An exposed leucine on a short helix is the landmark of this site on a Bacillales glutaredoxin. The starting nanobody gathers all three CDRs around it, while CDR3 continues along the neighbouring β-strand.

Target: MASEESKRLQSDHIEMILYGRPGCHLCDDVEEHIRRLAEEFPITYKVVDITLDMRLEEKYMFTIPVVEINGLEAFVSVDSVVTEEELRLYLQEKMGKCE

Starting nanobody: EVQLVESGGGLVQPGGSLRLSCAASGFTFSYLAMSWVRQAPGKGLEWIGRIYGSGSTSYNPSLKSLVTISRDNSKNTLYLQMNSLRAEDTATYYCARNSASTRGGGDPDLDGLDYWGQGTTVTVSS

Predicted complex (target, then binder):
């Protein structure tokens, strides 16, 4: 069995959550950024439709699209929406490169 | 534990009407969107529509004229009213709870349903 140290050394996995809603064009754009980046990085992601849960709608409705990366809200959309290149640079700087 | 129990199914003549109920327990029903889904014999799942906590609805366009979804949050109950039923409406009807999250690339209407009832069977026949 691999040791716990072995598992830690191999764990570069990136978990993303995209908070958005149907009809949000900017949310769709960010999802496409994530899909393209998943070809370069070990990304698994979920899409959260905030309209399906009133608690999520109250929390996020003025800041979507929101991108959470490994448990941190890395990008919120107050004045601008994250670009694919900004997201790529974030991943390269914080998570290391998957090459 | 989350439970969803459908009732109200049975035999109905073509042109008839039927109201299905779904009793929900084990979660805060009023916060969450709920969906109805059906499955005709030998066919895949067909999403009927959803109702949000607010009472707003969204329907499968092909079924919009046949169905009305409502909820009574004080009774934790979801309803499906069906009218002008035809033989092709014969199916098992399921209520399901919408999870806010889905895996990327899935069917947003069906892949976001995290708990399902056992279903109630509607048969439309002369």
């Amino acid at each position: 069995m691999a040791s716990e140290e072995s598992k830690r050394l191999q764990s570069d996995h990136i978990e993303m959550i995209l908070y958005g809603r149907p009809g949000c064009h900017l949310c769709d754009d960010v999802e496409e950024h994530i899909r393209r980046l998943a070809e370069e990085f070990p990304i698994t992601y979920k899409v959260v439709d905030i309209t399906l849960d009133m608690r999520l709608e109250e929390k996020y409705m003025f800041t979507i699209p929101v991108v959470e990366i490994n448990g941190l809200e890395a990008f919120v959309s107050v004045d601008s929406v994250v670009t694919e290149e900004e997201l790529r640079l974030y991943l390269q700087e914080k998570m290391g490169k998957c090459e | 534990e989350v439970q969803l129990v459908e009732s109200g199914g049975g035999l109905v003549q073509p042109g008839g009407s039927l109201r299905l109920s779904c009793a929900a327990s084990g979660f805060t029903f009023s916060y969450l969107a709920m969906s109805w889904v059906r499955q005709a014999p030998g066919k895949g799942l067909e999403w009927i529509g959803r109702i949000y906590g607010s009472g707003s609805t969204s329907y499968n366009p092909s079924l919009k004229s046949l169905v009305t979804i409502s909820r009574d949050n004080s009774k934790n109950t979801l309803y499906l009213q069906m009218n002008s039923l035809r033989a092709e409406d014969t199916a098992t009807y399921y209520c399901a709870r919408n999870s806010a999250s889905t895996r990327g690339g899935g069917d947003p209407d069906l892949d976001g349903l995290d708990y399902w009832g056992q279903g109630t069977t509607v048969t439309v026949s002369s």

All structures and binding outcomes here are computed, and none has been checked by experiment. Numbering is sequential along each chain, with no antibody scheme applied.

That leucine is target L52, and binder A33, Y52 and N98 rest against it. Binder Y31 and A33 make backbone hydrogen bonds with target M54 and L52, respectively. In CDR3, A100, T102 and G104 do the same with D49, V47 and Y45 on the target strand. Each round edits the incumbent, meaning the best nanobody so far.

## Round 1: S30I/A33F

With S30I/A33F in CDR1, the nanobody is predicted to bind far worse. S30 only grazes target M54, whereas A33 sits against target L52 and bonds to its backbone. The variant cannot be placed reliably on the target. A phenyl ring may be too large for the alanine's spot, but the two edits are not separated, and both are dropped.

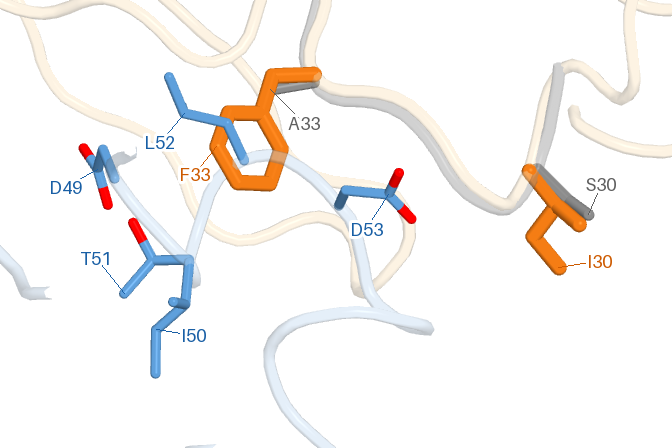
S30I/A33F laid onto the earlier pose near target D49 to D53, with old side chains gray, new ones orange and target residues blue. Throughout, dashed lines are the polar contacts of just the one model drawn; only those that persist from model to model count as bonds in the text.

## Round 2: S101Y

S101Y in CDR3 leaves predicted affinity about the same. Serine touches target K46, while tyrosine also reaches I17 and V48, and binder T102 gains a hydrogen bond to the target V47 backbone. The extra contact brings no clear benefit, so serine stays.

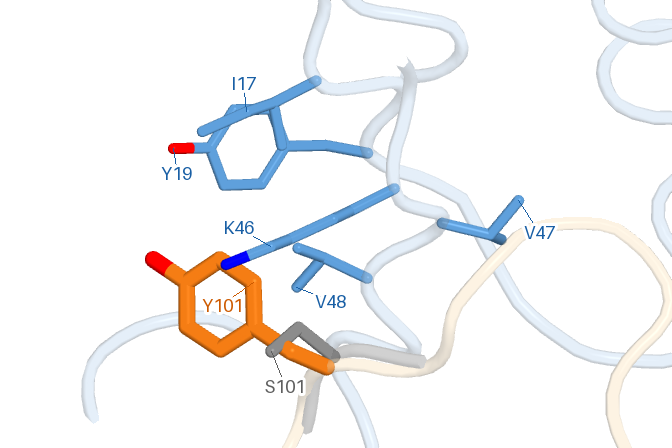
S101Y beside target I17, Y19 and K46 to V48.

## Round 3: G105I

G105I, further along CDR3, makes no real difference to predicted binding. Glycine brushes target E31 and Y45, and isoleucine holds no lasting contact. Little seems to be lost or gained, and the incumbent stands.

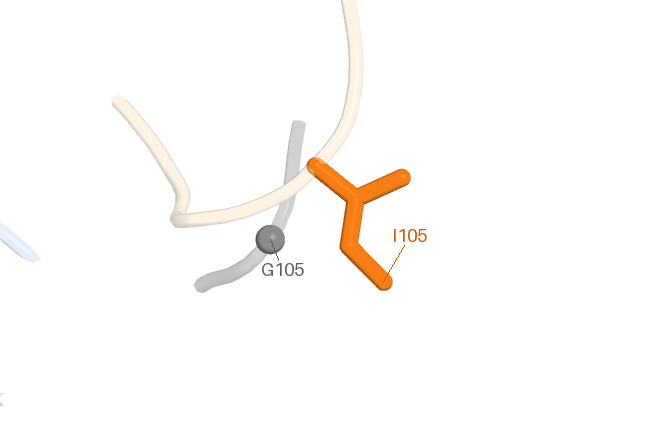
G105I, with no target residue close enough to be drawn.

## Round 4: R50W

R50W in CDR2 makes the nanobody much less likely to bind, by the model. Arginine has only marginal contact with target L52, yet the tryptophan variant has no dependable pose. That contact hardly explains the drop, though R50 might support the surrounding loops. The edit is discarded.

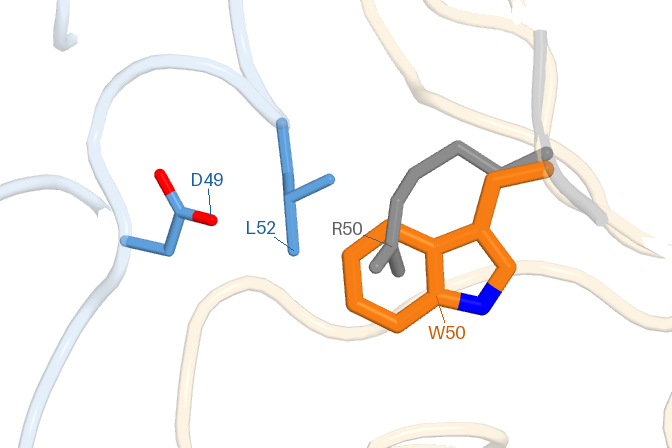
R50W near target D49 and L52.

## Round 5: Y31H/R50A

Predicted affinity is far lower for Y31H/R50A, which alters CDR1 and CDR2. Y31 lies against target R55 and bonds to the M54 backbone, while binder R50 sits at the edge of target L52. With both replaced, no convincing complex forms in the model. Either edit could be responsible, and neither is kept.

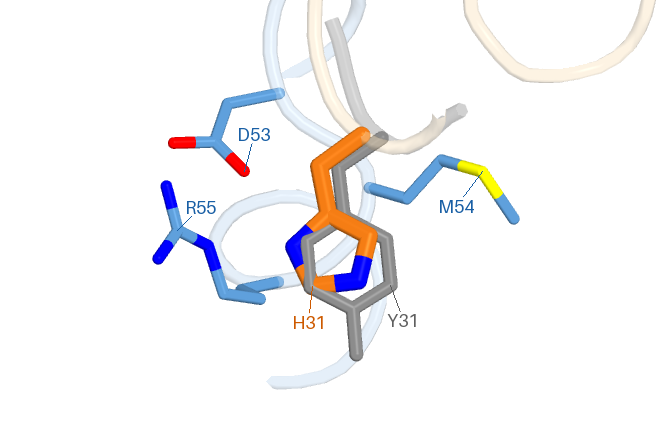
Y31H beside target D53, M54 and R55.

## Round 6: S101G

The S101G variant is predicted to bind about as well as the incumbent. Serine's packing against target K46 gives way to faint contact with K46, V47 and V48. Together with round 2, this suggests that the position tolerates very different sizes. Serine is retained.

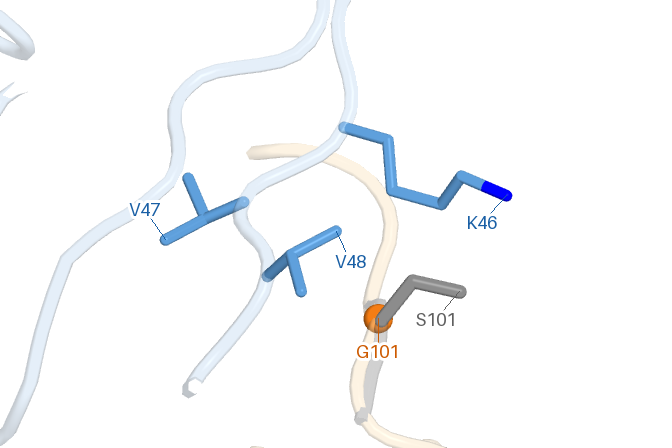
S101G alongside target K46, V47 and V48.

## Round 7: L32F

L32F in CDR1 lowers predicted affinity. Leucine rests on target D53, whereas phenylalanine merely skims L52, D53 and R55. The rigid ring probably fits this charged patch less well, and it is not adopted.

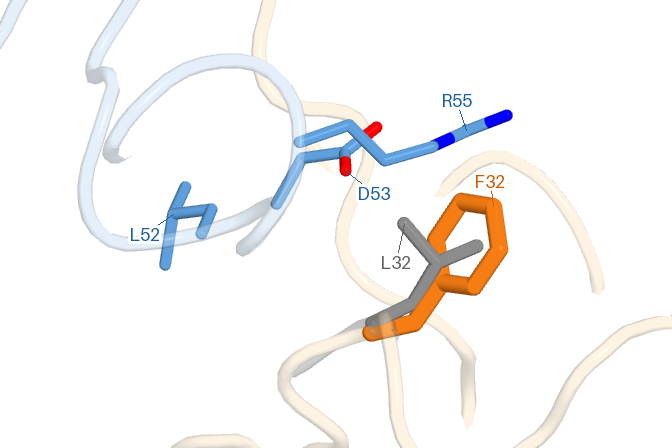
L32F near target L52, D53 and R55.

## Round 8: L32K

L32K is predicted to bind better. Lysine preserves the packing against target D53 and adds a salt bridge to it, while binder Y31 gains contact with target M54. The likely advantage is that lysine's hydrocarbon stem does the leucine's job and its amino group pairs with the carboxylate. This variant becomes the incumbent.

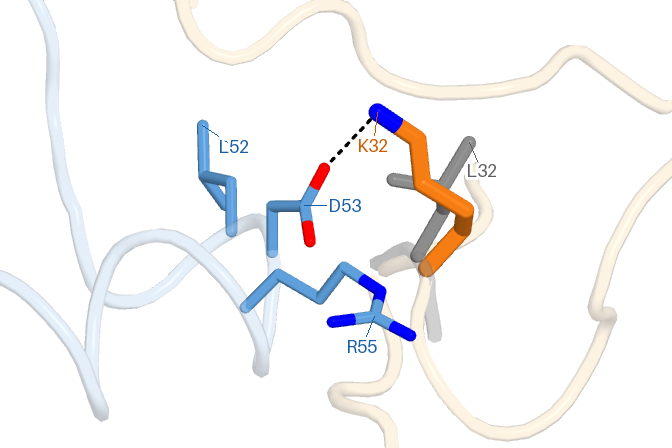
L32K near target L52, D53 and R55.

## Round 9: T102R

Predicted affinity is essentially unchanged by T102R in CDR3. The backbone hydrogen bond to target V47 survives, and arginine adds packing against that valine. A long side chain apparently fits, but this one offers no clear gain and is left out.

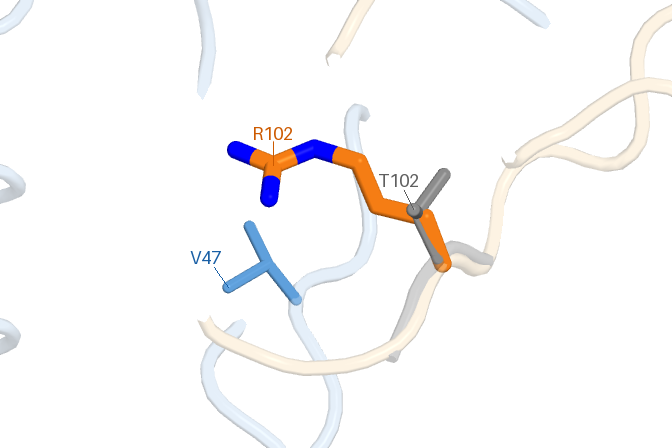
T102R next to target V47.

## Round 10: R103G

R103G in CDR3 is predicted to bind much worse. Arginine only brushes target Y45 and K46, and glycine makes no stable contact. So small a loss suggests an indirect cause: glycine may loosen the loop between binder T102 and G104, which both bond to the target strand. The incumbent is unchanged.

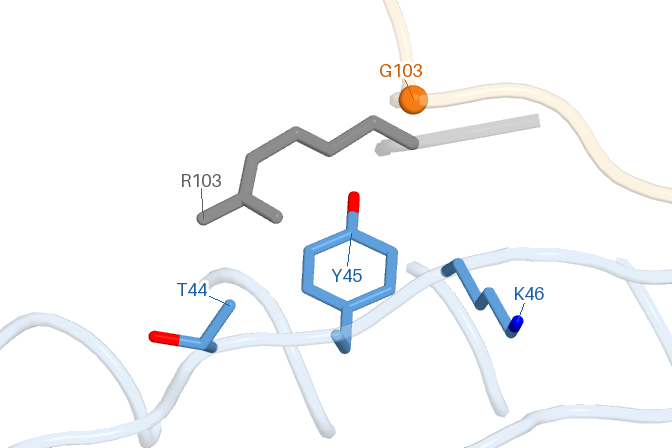
R103G beside target T44, Y45 and K46.

## Round 11: G105A

By the model, G105A is far less likely to bind. A faint contact with target Y45 is traded for one with E31, and binder G104 loses its backbone hydrogen bond to target Y45. That loss may account for the drop. It does not establish a need for glycine, however, since isoleucine is tolerated on the earlier design in round 3. G105 stays.

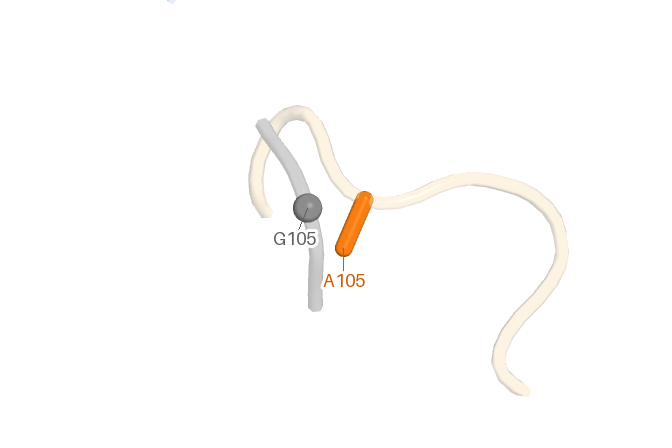
G105A, with no target residue near enough to show.

## Round 12: K32Y

K32Y sharply lowers predicted affinity. Tyrosine forms a hydrogen bond to target R55 but gives up both the salt bridge and the packing with D53, and binder Y31 no longer packs against target M54. The new bond appears to be poor compensation, so lysine remains.

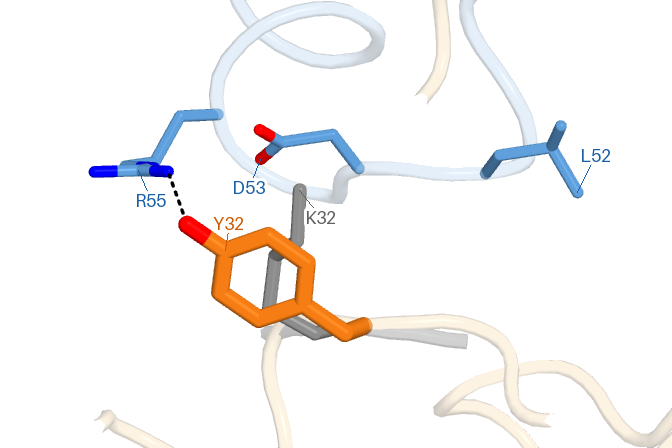
K32Y among target L52, D53 and R55.

## Round 13: N98R/S101L

The CDR3 pair N98R/S101L is predicted to bind far worse. In the incumbent, N98 leans on target L52 and binder S101 lightly touches target K46 to V48. The variant has no trustworthy pose. Given the tolerance at position 101, a bulky charge beside the target leucine is the likelier cause, although N98R is never tested alone. Both edits are rejected.

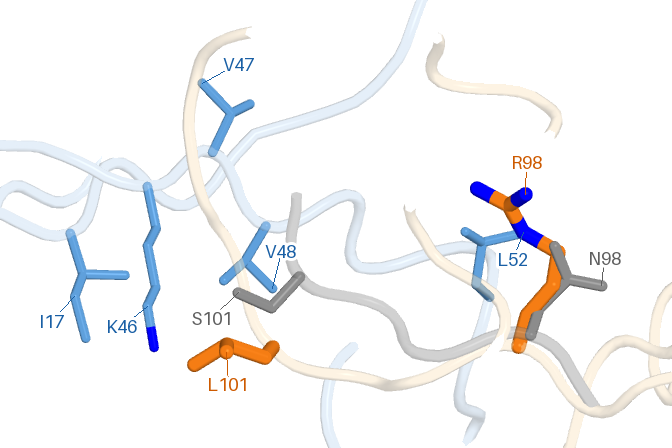
N98R/S101L laid onto the earlier pose, with target I17, K46 to V48 and L52.

## Round 14: T102E

T102E leaves the nanobody much less likely to bind, by the model. Threonine makes a backbone bond with target V47, while the glutamate variant cannot be positioned with confidence. Because arginine is tolerated here, charge is a more plausible problem than length, perhaps through repulsion from target D49. The edit is dropped.

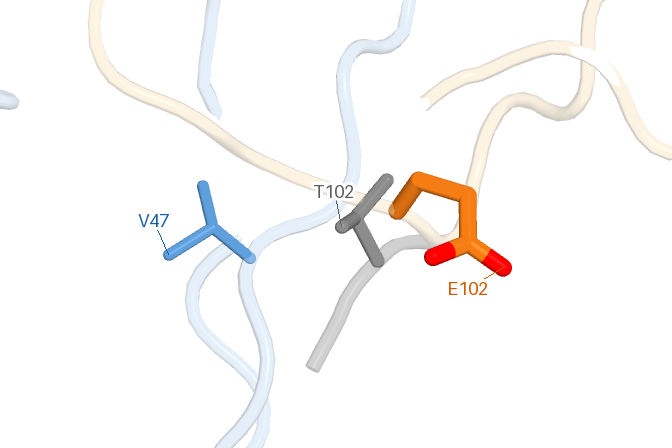
T102E next to target V47.

## Round 15: T102W

Predicted affinity is higher with T102W. Tryptophan keeps the backbone bond to target V47 and packs against both V47 and D49, while binder S101 settles against target V48. The broad, uncharged indole plausibly covers more of the strand without repelling the aspartate. W102 joins K32 in the incumbent.

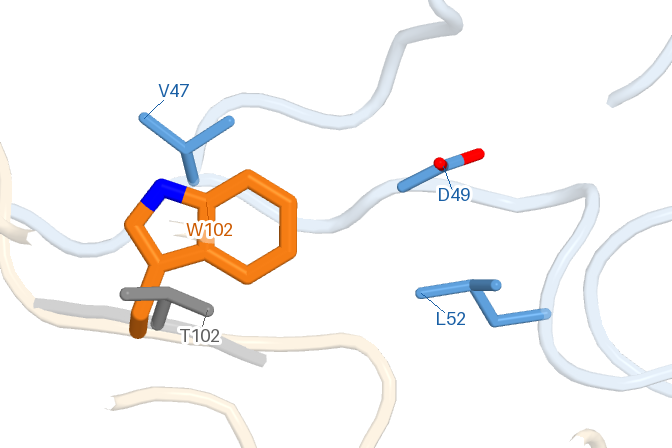
T102W with target V47, D49 and L52.

## Round 16: R50Y/A100S

R50Y/A100S, spanning CDR2 and CDR3, gives much lower predicted affinity. Binder position 50 still grazes target L52, and position 100 keeps its backbone bond to target D49, so the contacts do not explain the result. Every variant lacking binder R50 fares badly, but A100S could contribute here too. Neither edit goes forward.

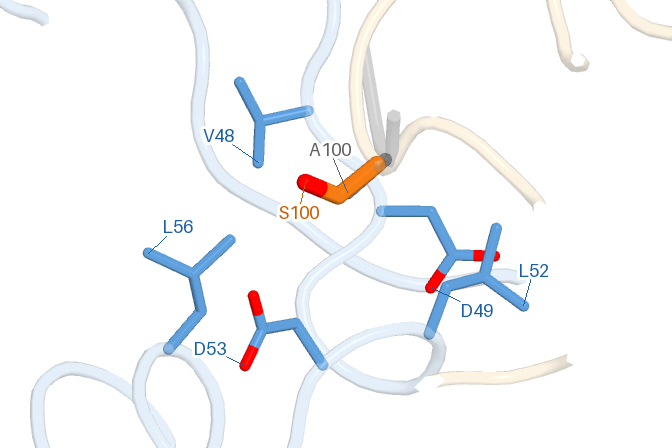
A100S near target V48, D49, L52, D53 and L56.

## Round 17: S101M/R103P

With S101M/R103P in CDR3, the nanobody is predicted to bind better. Methionine extends the serine's packing from target V48 to I17 and K46 as well. Proline, like arginine, only skims target Y45 and K46, and a faint contact with T44 disappears. Added hydrophobic contact and a stiffer loop are both plausible reasons, though neither edit can be credited alone. Both are carried forward.

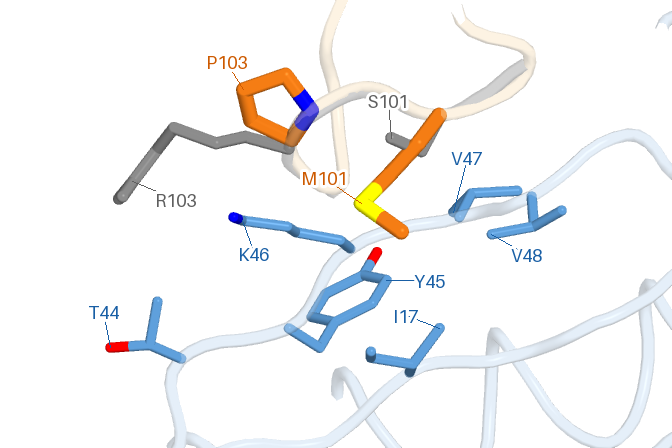
S101M/R103P beside target I17 and T44 to V48.

## The resulting design

The best design overall carries L32K/S101M/T102W/R103P. It is predicted to bind far better than the start, and its interface is modelled with confidence.

Final nanobody: EVQLVESGGGLVQPGGSLRLSCAASGFTFSYKAMSWVRQAPGKGLEWIGRIYGSGSTSYNPSLKSLVTISRDNSKNTLYLQMNSLRAEDTATYYCARNSAMWPGGGDPDLDGLDYWGQGTTVTVSS

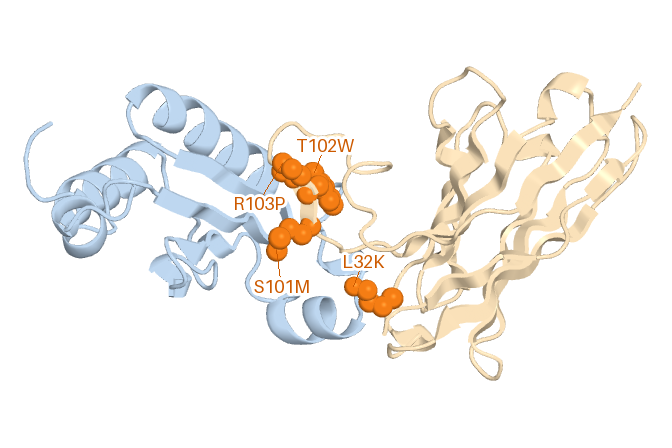
The whole final complex, with the target pale blue, the binder pale orange and the L32K/S101M/T102W/R103P side chains as orange spheres.

## What this target wants

The predictions favor a binder that grips both helix and strand through backbone hydrogen bonds. Binder Y31 and A33 pair with target M54 and L52, and binder A100, W102 and G104 pair with target D49, V47 and Y45. From CDR2, Y52 covers target T51 and L52.

Among binder side chains, the clearest preferences are lysine at 32, which pairs with target D53 despite the like charge of R55 nearby, and a large neutral aromatic at 102. Position 101 is permissive, and methionine there is favored in combination with proline at 103.

The predictions argue against phenylalanine or tyrosine at 32, glutamate at 102, glycine at 103 and edits that cost G104 its backbone bond. R50 is best left in place, however slight its contact looks. Bulky replacements for A33 or N98, beside the target leucine, also deserve caution, although that evidence comes only from paired edits.